Side-chain replacements in a minibinder against Methanosarcina bacterioferritin

The target was bacterioferritin from Methanosarcina.

Target sequence: MKGDQKLIDCLNARLADELAAINQYFVHAEMCENWNYERLGDVIEKRAVTEMKHAEKLIERILFLEGRPIVSNLSEIRIGDQVPKMHGHDHWAEEGAIKGYNQAIRLATELGDNDTKVLLESLLKEETEHIDWIEAQMDQINQIGIQNYLAQQIRE

Starting binder sequence: FELSETDVIIAEIMANILGNPNGLSKEQIEEFTDLFIEELEKSGITDIDDMFIILKKVLKEFKRKFR

Predicted structure:
């Protein structure tokens, strides 16, 4: 089915954010694993895999609309050198994703593409769950201190 | 078994994401990607969670050969 080019461009913008998030989260997960914060590393890695699933769904939708998926254009990647910085950067990435998905949902609604709208809403919900978890981690660090927080991350 | 267009694109993305941080050159990533896709086609695996398991296995074997 031939889609509106503005919608295809918007989906490719969401894909650029997802590819950046996948890269950022995998690097953060690998760094946590290298420090033996295995529990934290596992959670971040699972989040990166979820973003891969988002990228897959976006690619499938772009192709259905007879668009070209752009996989070489990544949005900004921010790598933290410590766990609190990683959470800050990941929070920033999730905020950007939520803003972008809300914009894409408005466009899909304006164009009357309800299948794209429903897809984007399902992805937005998962990004909301991601940012909620990240905010809980940042709150835990503030409440129990960084040393006590990190001690809980050594176990699987 | 033959991967869909989407699955090939995803496999290429996955291979690049893991290859770069593991020190693979552009040429090594291309070869790694081909091996990964070949393994997926042999296995009939298209689920992202299972693809990721295969990706890690292939990367480990690839690094052993070309480190």
């Amino acid at each position: 089915m031939k889609g509106d080019q503005k919608l295809i461009d918007c989906l490719n913008a969401r894909l650029a954010d997802e590819l950046a998030a996948i890269n950022q989260y995998f690097v953060h997960a690998e760094m946590c694993e290298n420090w033996n914060y295995e529990r934290l590393g596992d959670v971040i890695e699972k989040r990166a895999v979820t973003e891969m699933k988002h990228a897959e769904k976006l690619i499938e939708r772009i192709l259905f609309l007879e668009g070209r998926p752009i996989v070489s254009n990544l949005s900004e990647i921010r790598i933290g050198d410590q766990v609190p910085k990683m959470h800050g950067h990941d929070h920033w990435a999730e905020e950007g994703a939520i803003k972008g998905y809300n914009q894409a949902i408005r466009l899909a609604t304006e164009l009357g593409d309800n299948d794209t709208k429903v897809l984007l809403e399902s992805l937005l919900k998962e990004e909301t769950e991601h940012i909620d978890w990240i905010e809980a981690q940042m709150d835990q660090i503030n409440q129990i201190g960084i040393q006590n927080y990190l001690a809980q991350q050594i176990r699987e | 078994f033959e991967l869909s267009e989407t699955d090939v694109i995803i496999a290429e993305i996955m291979a690049n994401i893991l290859g770069n941080p593991n020190g693979l050159s552009k040429e090594q990533i291309e070869e790694f990607t081909d091996l990964f896709i070949e393994e997926l086609e042999k296995s009939g695996i298209t689920d992202i969670d299972d693809m990721f398991i295969i990706l890690k296995k292939v990367l480990k074997e690839f690094k052993r050969k070309f480190r």

All structures and binding outcomes described here were predicted by computation, and none was measured in an assay.

(1) The first candidate carried M14L/N22K/F52H. In the starting binder, Met14 lay against target Met52, Asn22 had no stable partner, and Phe52 covered target Phe26, Glu45 and Val49. The candidate was predicted to bind far less readily, and the starting design remained the parent. No reliable bound arrangement emerged. Exchanging phenylalanine for the smaller, more polar histidine may have weakened a hydrophobic contact, but the three replacements were not separated.

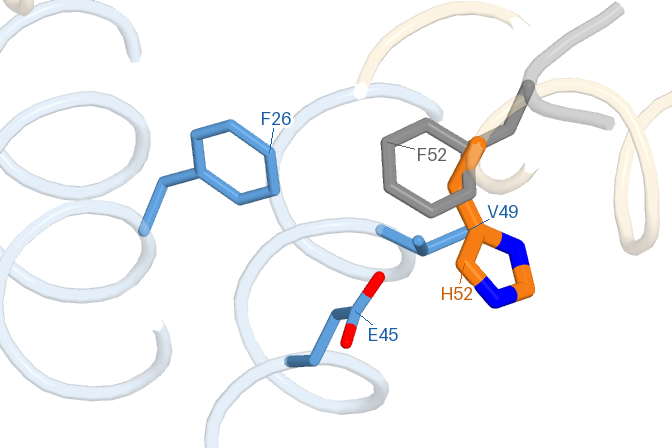
F52H beside target Phe26, Glu45 and Val49, with the old side chain in gray, the new one in orange and target residues in blue. Each close-up shows one of several predicted models, with close polar atoms joined by dashes; the text follows the consensus of the predictions, so the two can differ.

(2) I10M altered a residue of the binder's first helix that touched target Ala55 and Glu56. Introduced into the parent, it improved predicted binding and was carried forward. Met10 kept both contacts and also reached target Met52, while binder Pro21 gained contact with target Phe26, and binder Phe52 with target Met52. The longer, unbranched side chain probably filled space that isoleucine could not reach.

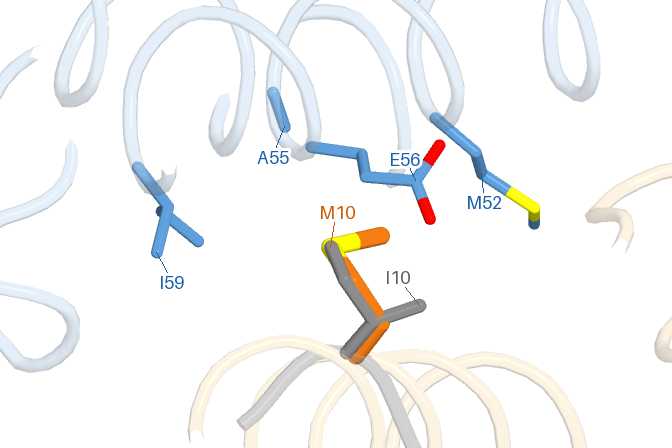
I10M with target Met52, Ala55, Glu56 and Ile59.

(3) I13V/I48T/F52Y changed binder Ile13, which rested on target Leu19 and Val71; Ile48, on target Lys53 and Glu56; and Phe52, on target Phe26, Glu45, Val49 and Met52. In predicted binding, the candidate fell far below the parent and was dropped. Thr48 and Tyr52 formed hydrogen bonds to target Glu56 and Glu45, respectively, but Val13 lost target Leu19 and binder Pro21 lost target Phe26. The new bonds apparently did not compensate for reduced nonpolar packing.

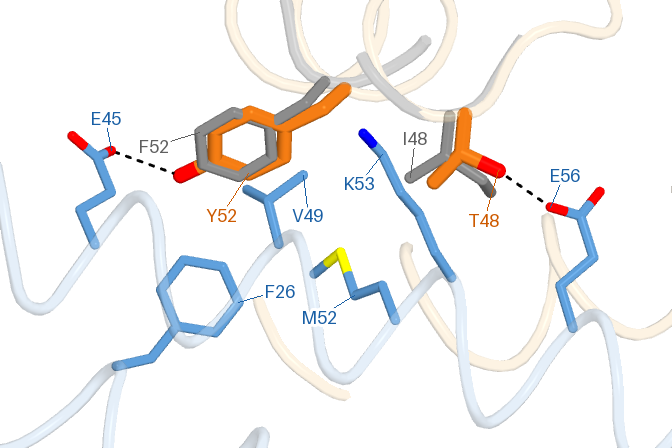
F52Y and I48T with target Phe26, Glu45, Val49, Met52, Lys53 and Glu56.

(4) M10P/I13L/I48Y replaced binder Met10, which contacted target Met52, Ala55 and Glu56, along with the two isoleucines facing target Leu19 and Val71, and Lys53 and Glu56. Predicted affinity was much lower, and the parent was retained. The binder could not be placed on the target with confidence. Proline lacks a backbone amide hydrogen and may have distorted the first helix, although the other replacements could also have contributed.

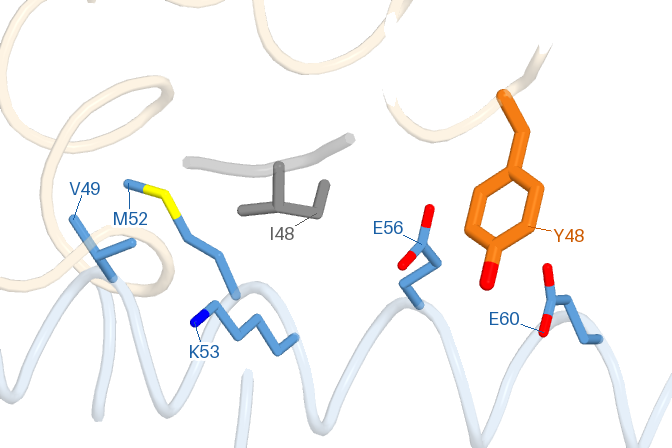
I48Y, overlaid on the parent's pose, with target Val49, Met52, Lys53, Glu56 and Glu60.

(5) I17V/P21A affected the end of the binder's first helix, where Ile17 touched target Ile22 and Phe26, and Pro21 touched the same Phe26. With both present, the modelled hold on the target tightened, and this candidate became the parent. Both positions kept their partners and Val17 added target Asn23, although binder Thr6 lost target Ile59. Valine may have fitted this surface more closely, or alanine may have suited the helix better than proline; neither was tested alone.

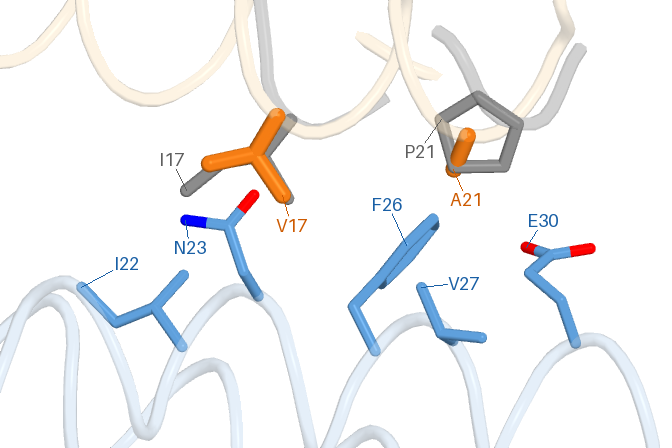
I17V and P21A with target Ile22, Asn23, Phe26, Val27 and Glu30.

(6) I9V/I48L changed binder Ile9, which lay on target Ile59, and Ile48 in the third helix, which lay on target Lys53 and Glu56. The candidate was expected to bind much less readily and was set aside. Leu48 added target Met52, but Val9 only grazed target Ile59 and Val71. Binder Glu5, Met10 and Phe52 also lost target Leu63, Ala55 and Met52, respectively. These scattered losses suggested that even conservative changes in shape could shift how the binder sat.

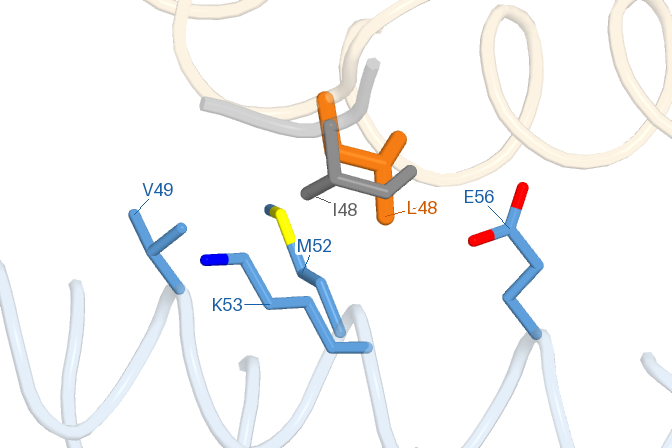
I48L with target Val49, Met52, Lys53 and Glu56.

(7) E5W/V17W replaced binder Glu5, next to target Leu63, and Val17, next to target Ile22, Asn23 and Phe26. Swapped into the parent, the pair severely impaired computed binding and was not kept. Trp5 added target Pro69, and Trp17 added target Leu19 and Leu74. Between them, however, binder Thr6, Ile9 and Met10 lost target Glu60, Ile59 and Ala55, respectively. The bulky rings may have propped the intervening helix away from the surface.

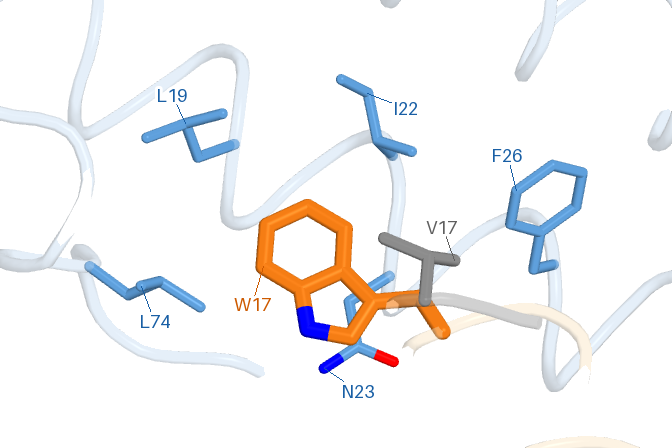
V17W with target Leu19, Ile22, Asn23, Phe26 and Leu74.

(8) I13V/V17K/I48K changed binder Ile13 (facing target Leu19 and Val71), Val17 (target Ile22, Asn23 and Phe26) and Ile48 (target Lys53 and Glu56). The set was predicted to underperform the parent by a wide margin and was discarded. All those contacts persisted, Lys17 reached target Leu19, Lys48 formed a salt bridge with target Glu56, and binder Lys56 gained packing against target Glu45. The contacts did not explain the decline; one possibility was the cost of partly burying charged lysines.

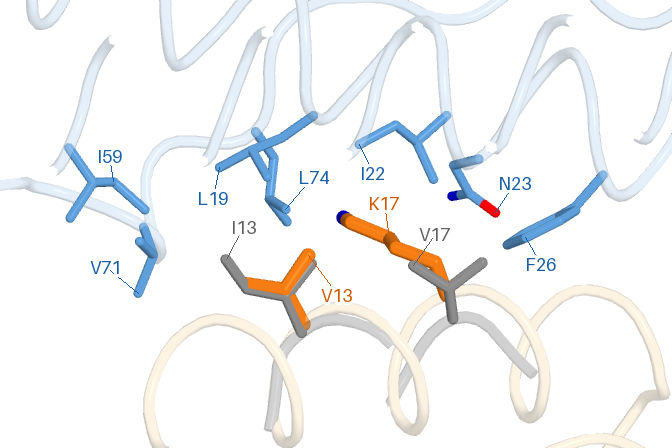
V17K and I13V with target Leu19, Ile22, Asn23, Phe26 and Val71.

(9) K42R lay in the binder's second helix, where Lys42 made no lasting contact with the target. Computed affinity was about the same, and the parent was unchanged. Arg42 also found no partner, as expected for a charge-preserving replacement away from the interface.

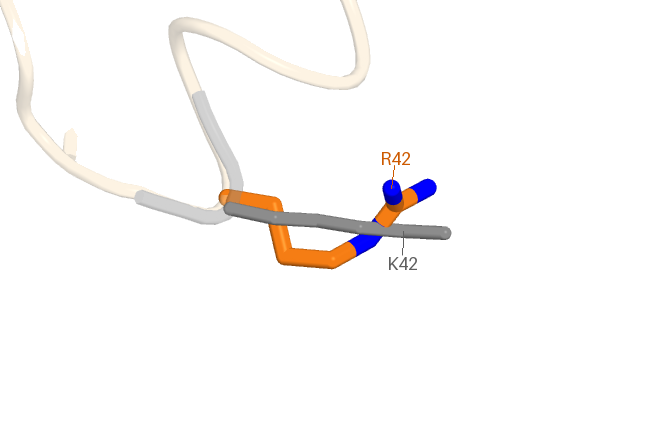
K42R, with no target residue near enough to be drawn.

(10) D7G/F52Y/L59T involved binder Asp7, which sat near the like-charged target Glu56; Phe52, on target Phe26, Glu45, Val49 and Met52; and Leu59, which had no regular target contact. With these replacements, the predicted hold tightened, and the candidate became the parent. Tyr52 preserved the ring's packing and added a hydrogen bond to target Glu45, and binder Thr6 regained target Ile59. Neither Gly7 nor Thr59 engaged the target. Relief of charge repulsion and the new bond were both plausible causes, but neither was isolated, and F52Y had also been present in the unfavorable candidate 3.

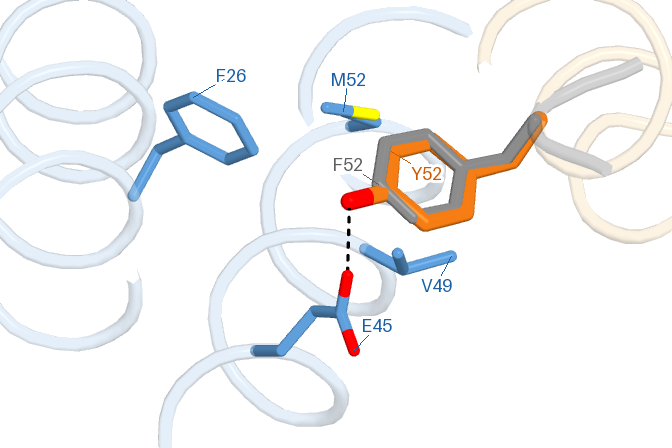
F52Y with target Phe26, Glu45, Val49 and Met52.

(11) T46S changed a binder loop residue that only brushed target Glu56. The candidate was predicted to bind about as readily as before and was not adopted. Ser46 made the same marginal contact, suggesting that the threonine methyl group contributed little.

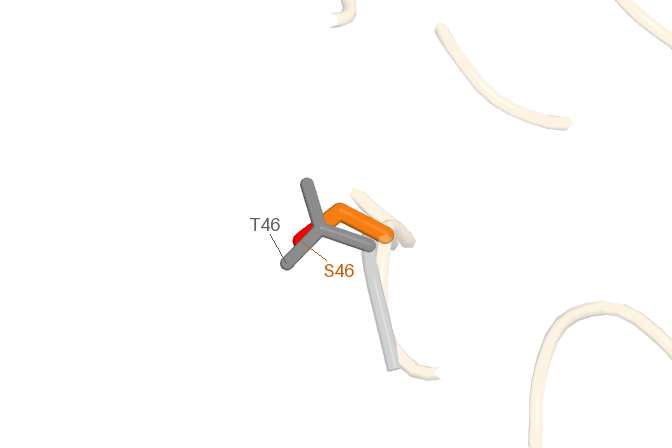
T46S, with no target residue close enough to be shown.

(12) N22Y/K26P/T46S combined that loop replacement with changes at binder Asn22 and Lys26, neither of which had a steady target partner. Placed in the parent, the set left modelled binding essentially unaltered and was not carried forward. Tyr22 lay against target Phe26 and Glu30 and hydrogen-bonded to the latter, while binder Tyr52 lost target Phe26. Pro26 stayed clear of the target, and Ser46 still grazed target Glu56. The gain and the loss may have cancelled.

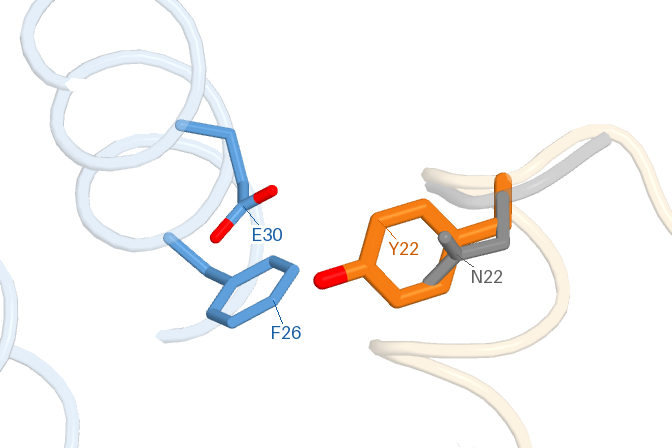
N22Y with target Phe26 and Glu30.

(13) N22Y was then applied alone to the non-contacting binder Asn22. It roughly matched the parent in predicted binding, so the parent stood. Tyr22 made the same contacts with target Phe26 and Glu30, and binder Tyr52 again lost Phe26. This tied the exchange to N22Y and suggested that the two tyrosines competed for one target ring.

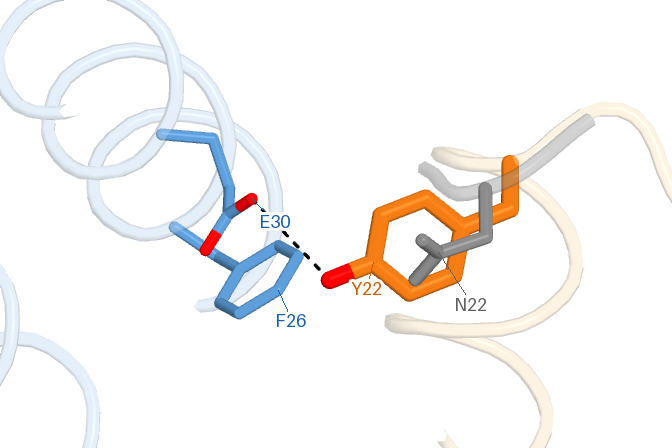
N22Y as a single replacement, with target Phe26 and Glu30.

(14) T6Y replaced binder Thr6, which sat against target Ile59 and Glu60 early in the first helix. Expected affinity was far lower, and the replacement was rejected. Tyr6 touched target Glu56 instead of either former partner, and binder Glu5, Met10 and Tyr52 lost target Leu63, Ala55 and Met52, respectively. The ring was probably too large for this site and disturbed packing on both contacting helices.

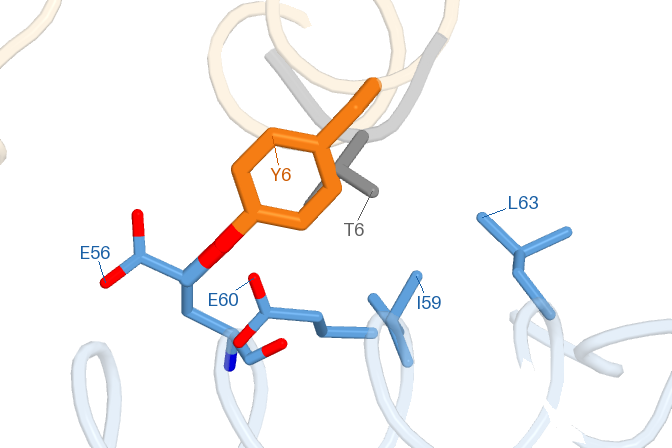
T6Y with target Glu56, Ile59, Glu60 and Leu63.

(15) M10R/V17I/K56A changed binder Met10 (on target Met52, Ala55 and Glu56), Val17 (on target Ile22, Asn23 and Phe26) and Lys56, which formed a salt bridge with target Glu45. With all three present, the computed hold loosened greatly, and the parent was kept. No dependable complex was obtained. Placing a charge at a largely nonpolar site and removing a salt bridge were both likely liabilities, although their shares could not be assigned.

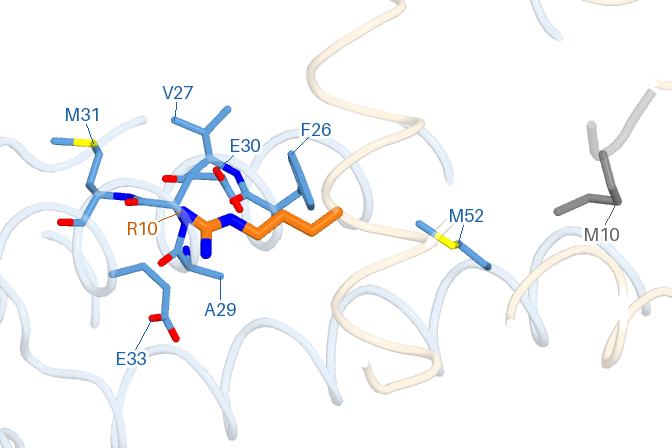
M10R, overlaid on the parent's pose, with target Phe26, Val27, Glu30, Met31 and Met52.

(16) E5P/M14Q/L18E altered three residues of the binder's first helix, which touched target Leu63, Met52 and Phe26, respectively. The candidate was predicted to bind far less readily and was dropped. Its position on the target was too uncertain to assign contacts. Glutamine and glutamate probably made poor partners for the target's methionine and phenylalanine, and the effect of the proline remained unresolved.

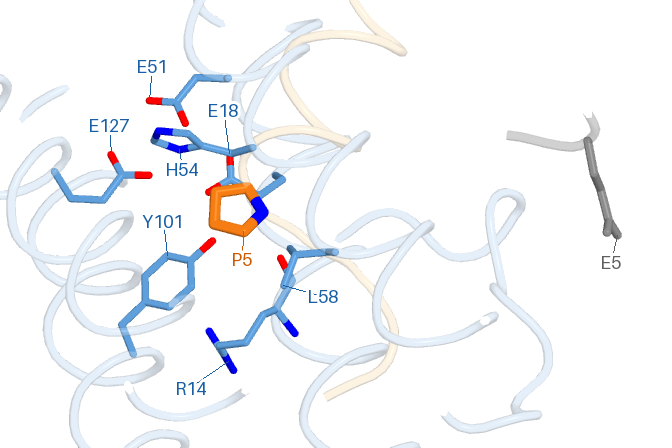
E5P, overlaid on the parent's pose, with target Arg14, Glu18, Glu51, His54 and Leu58.

(17) I13S/T46R/I48V replaced binder Ile13, on target Leu19 and Val71; Thr46, which skimmed target Glu56; and Ile48, on target Lys53 and Glu56. Swapped into the parent, the set strongly impaired predicted binding and was not retained. Ser13 lost target Leu19, and binder Val17 and Ala21 both lost target Phe26, while Arg46 remained peripheral. Binder Val48, Ile9 and Met14 gained target Met52, Leu63 and Ile22, respectively. The small, polar serine may have left a hydrophobic patch underfilled and let the helix shift, although I48V could also have contributed.

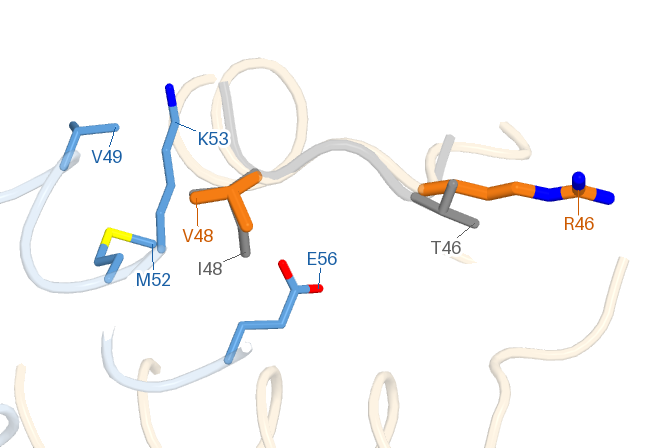
I48V and T46R with target Val49, Met52, Lys53 and Glu56.

The best design was candidate 10, which carried D7G/I10M/I17V/P21A/F52Y/L59T relative to the start. It was predicted to bind far better than the starting binder, with a confidently modelled interface.

Final binder sequence: FELSETGVIMAEIMANVLGNANGLSKEQIEEFTDLFIEELEKSGITDIDDMYIILKKVTKEFKRKFR

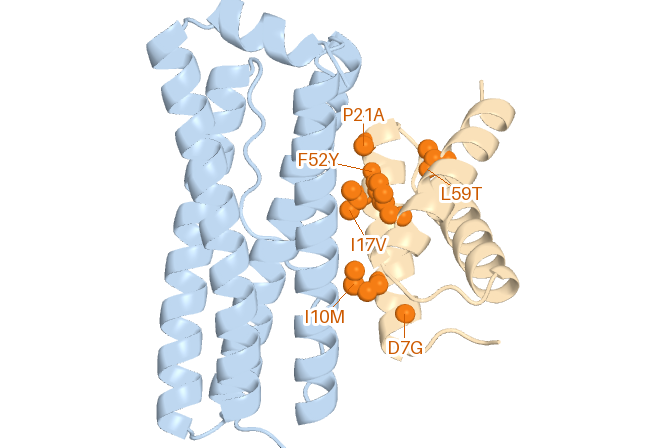
The final complex, with the target in pale blue, the binder in pale orange and side chains that differ from the start as orange spheres.

Overall, the predictions favored a first helix with a closely fitted, mostly nonpolar face. Binder Ile9 met target Ile59, Met10 and Met14 met target Met52, and Ile13 met target Leu19 and Val71. Binder Val17, Leu18 and Ala21 gathered around target Phe26, while at the other end Glu5 and a compact Thr6 rested on target Leu63, Ile59 and Glu60. Methionine at binder position 10 was the only gain isolated by a single replacement. On the third helix, the favored design had Ile48 against target Lys53 and Glu56, an aromatic Tyr52 that also hydrogen-bonded to target Glu45, and salt bridges from Asp49 to target Lys53 and from Lys56 to target Glu45. It also lacked the acidic residue at binder position 7, near target Glu56.

The predictions disfavored tyrosine at binder position 6. With less certainty, because the replacements came in groups, they also disfavored tryptophans at positions 5 and 17, smaller side chains at 9 and 13, proline at 10, polar or charged residues on the nonpolar face, and departures from isoleucine at 48. Added contacts often brought no predicted benefit when they displaced existing packing.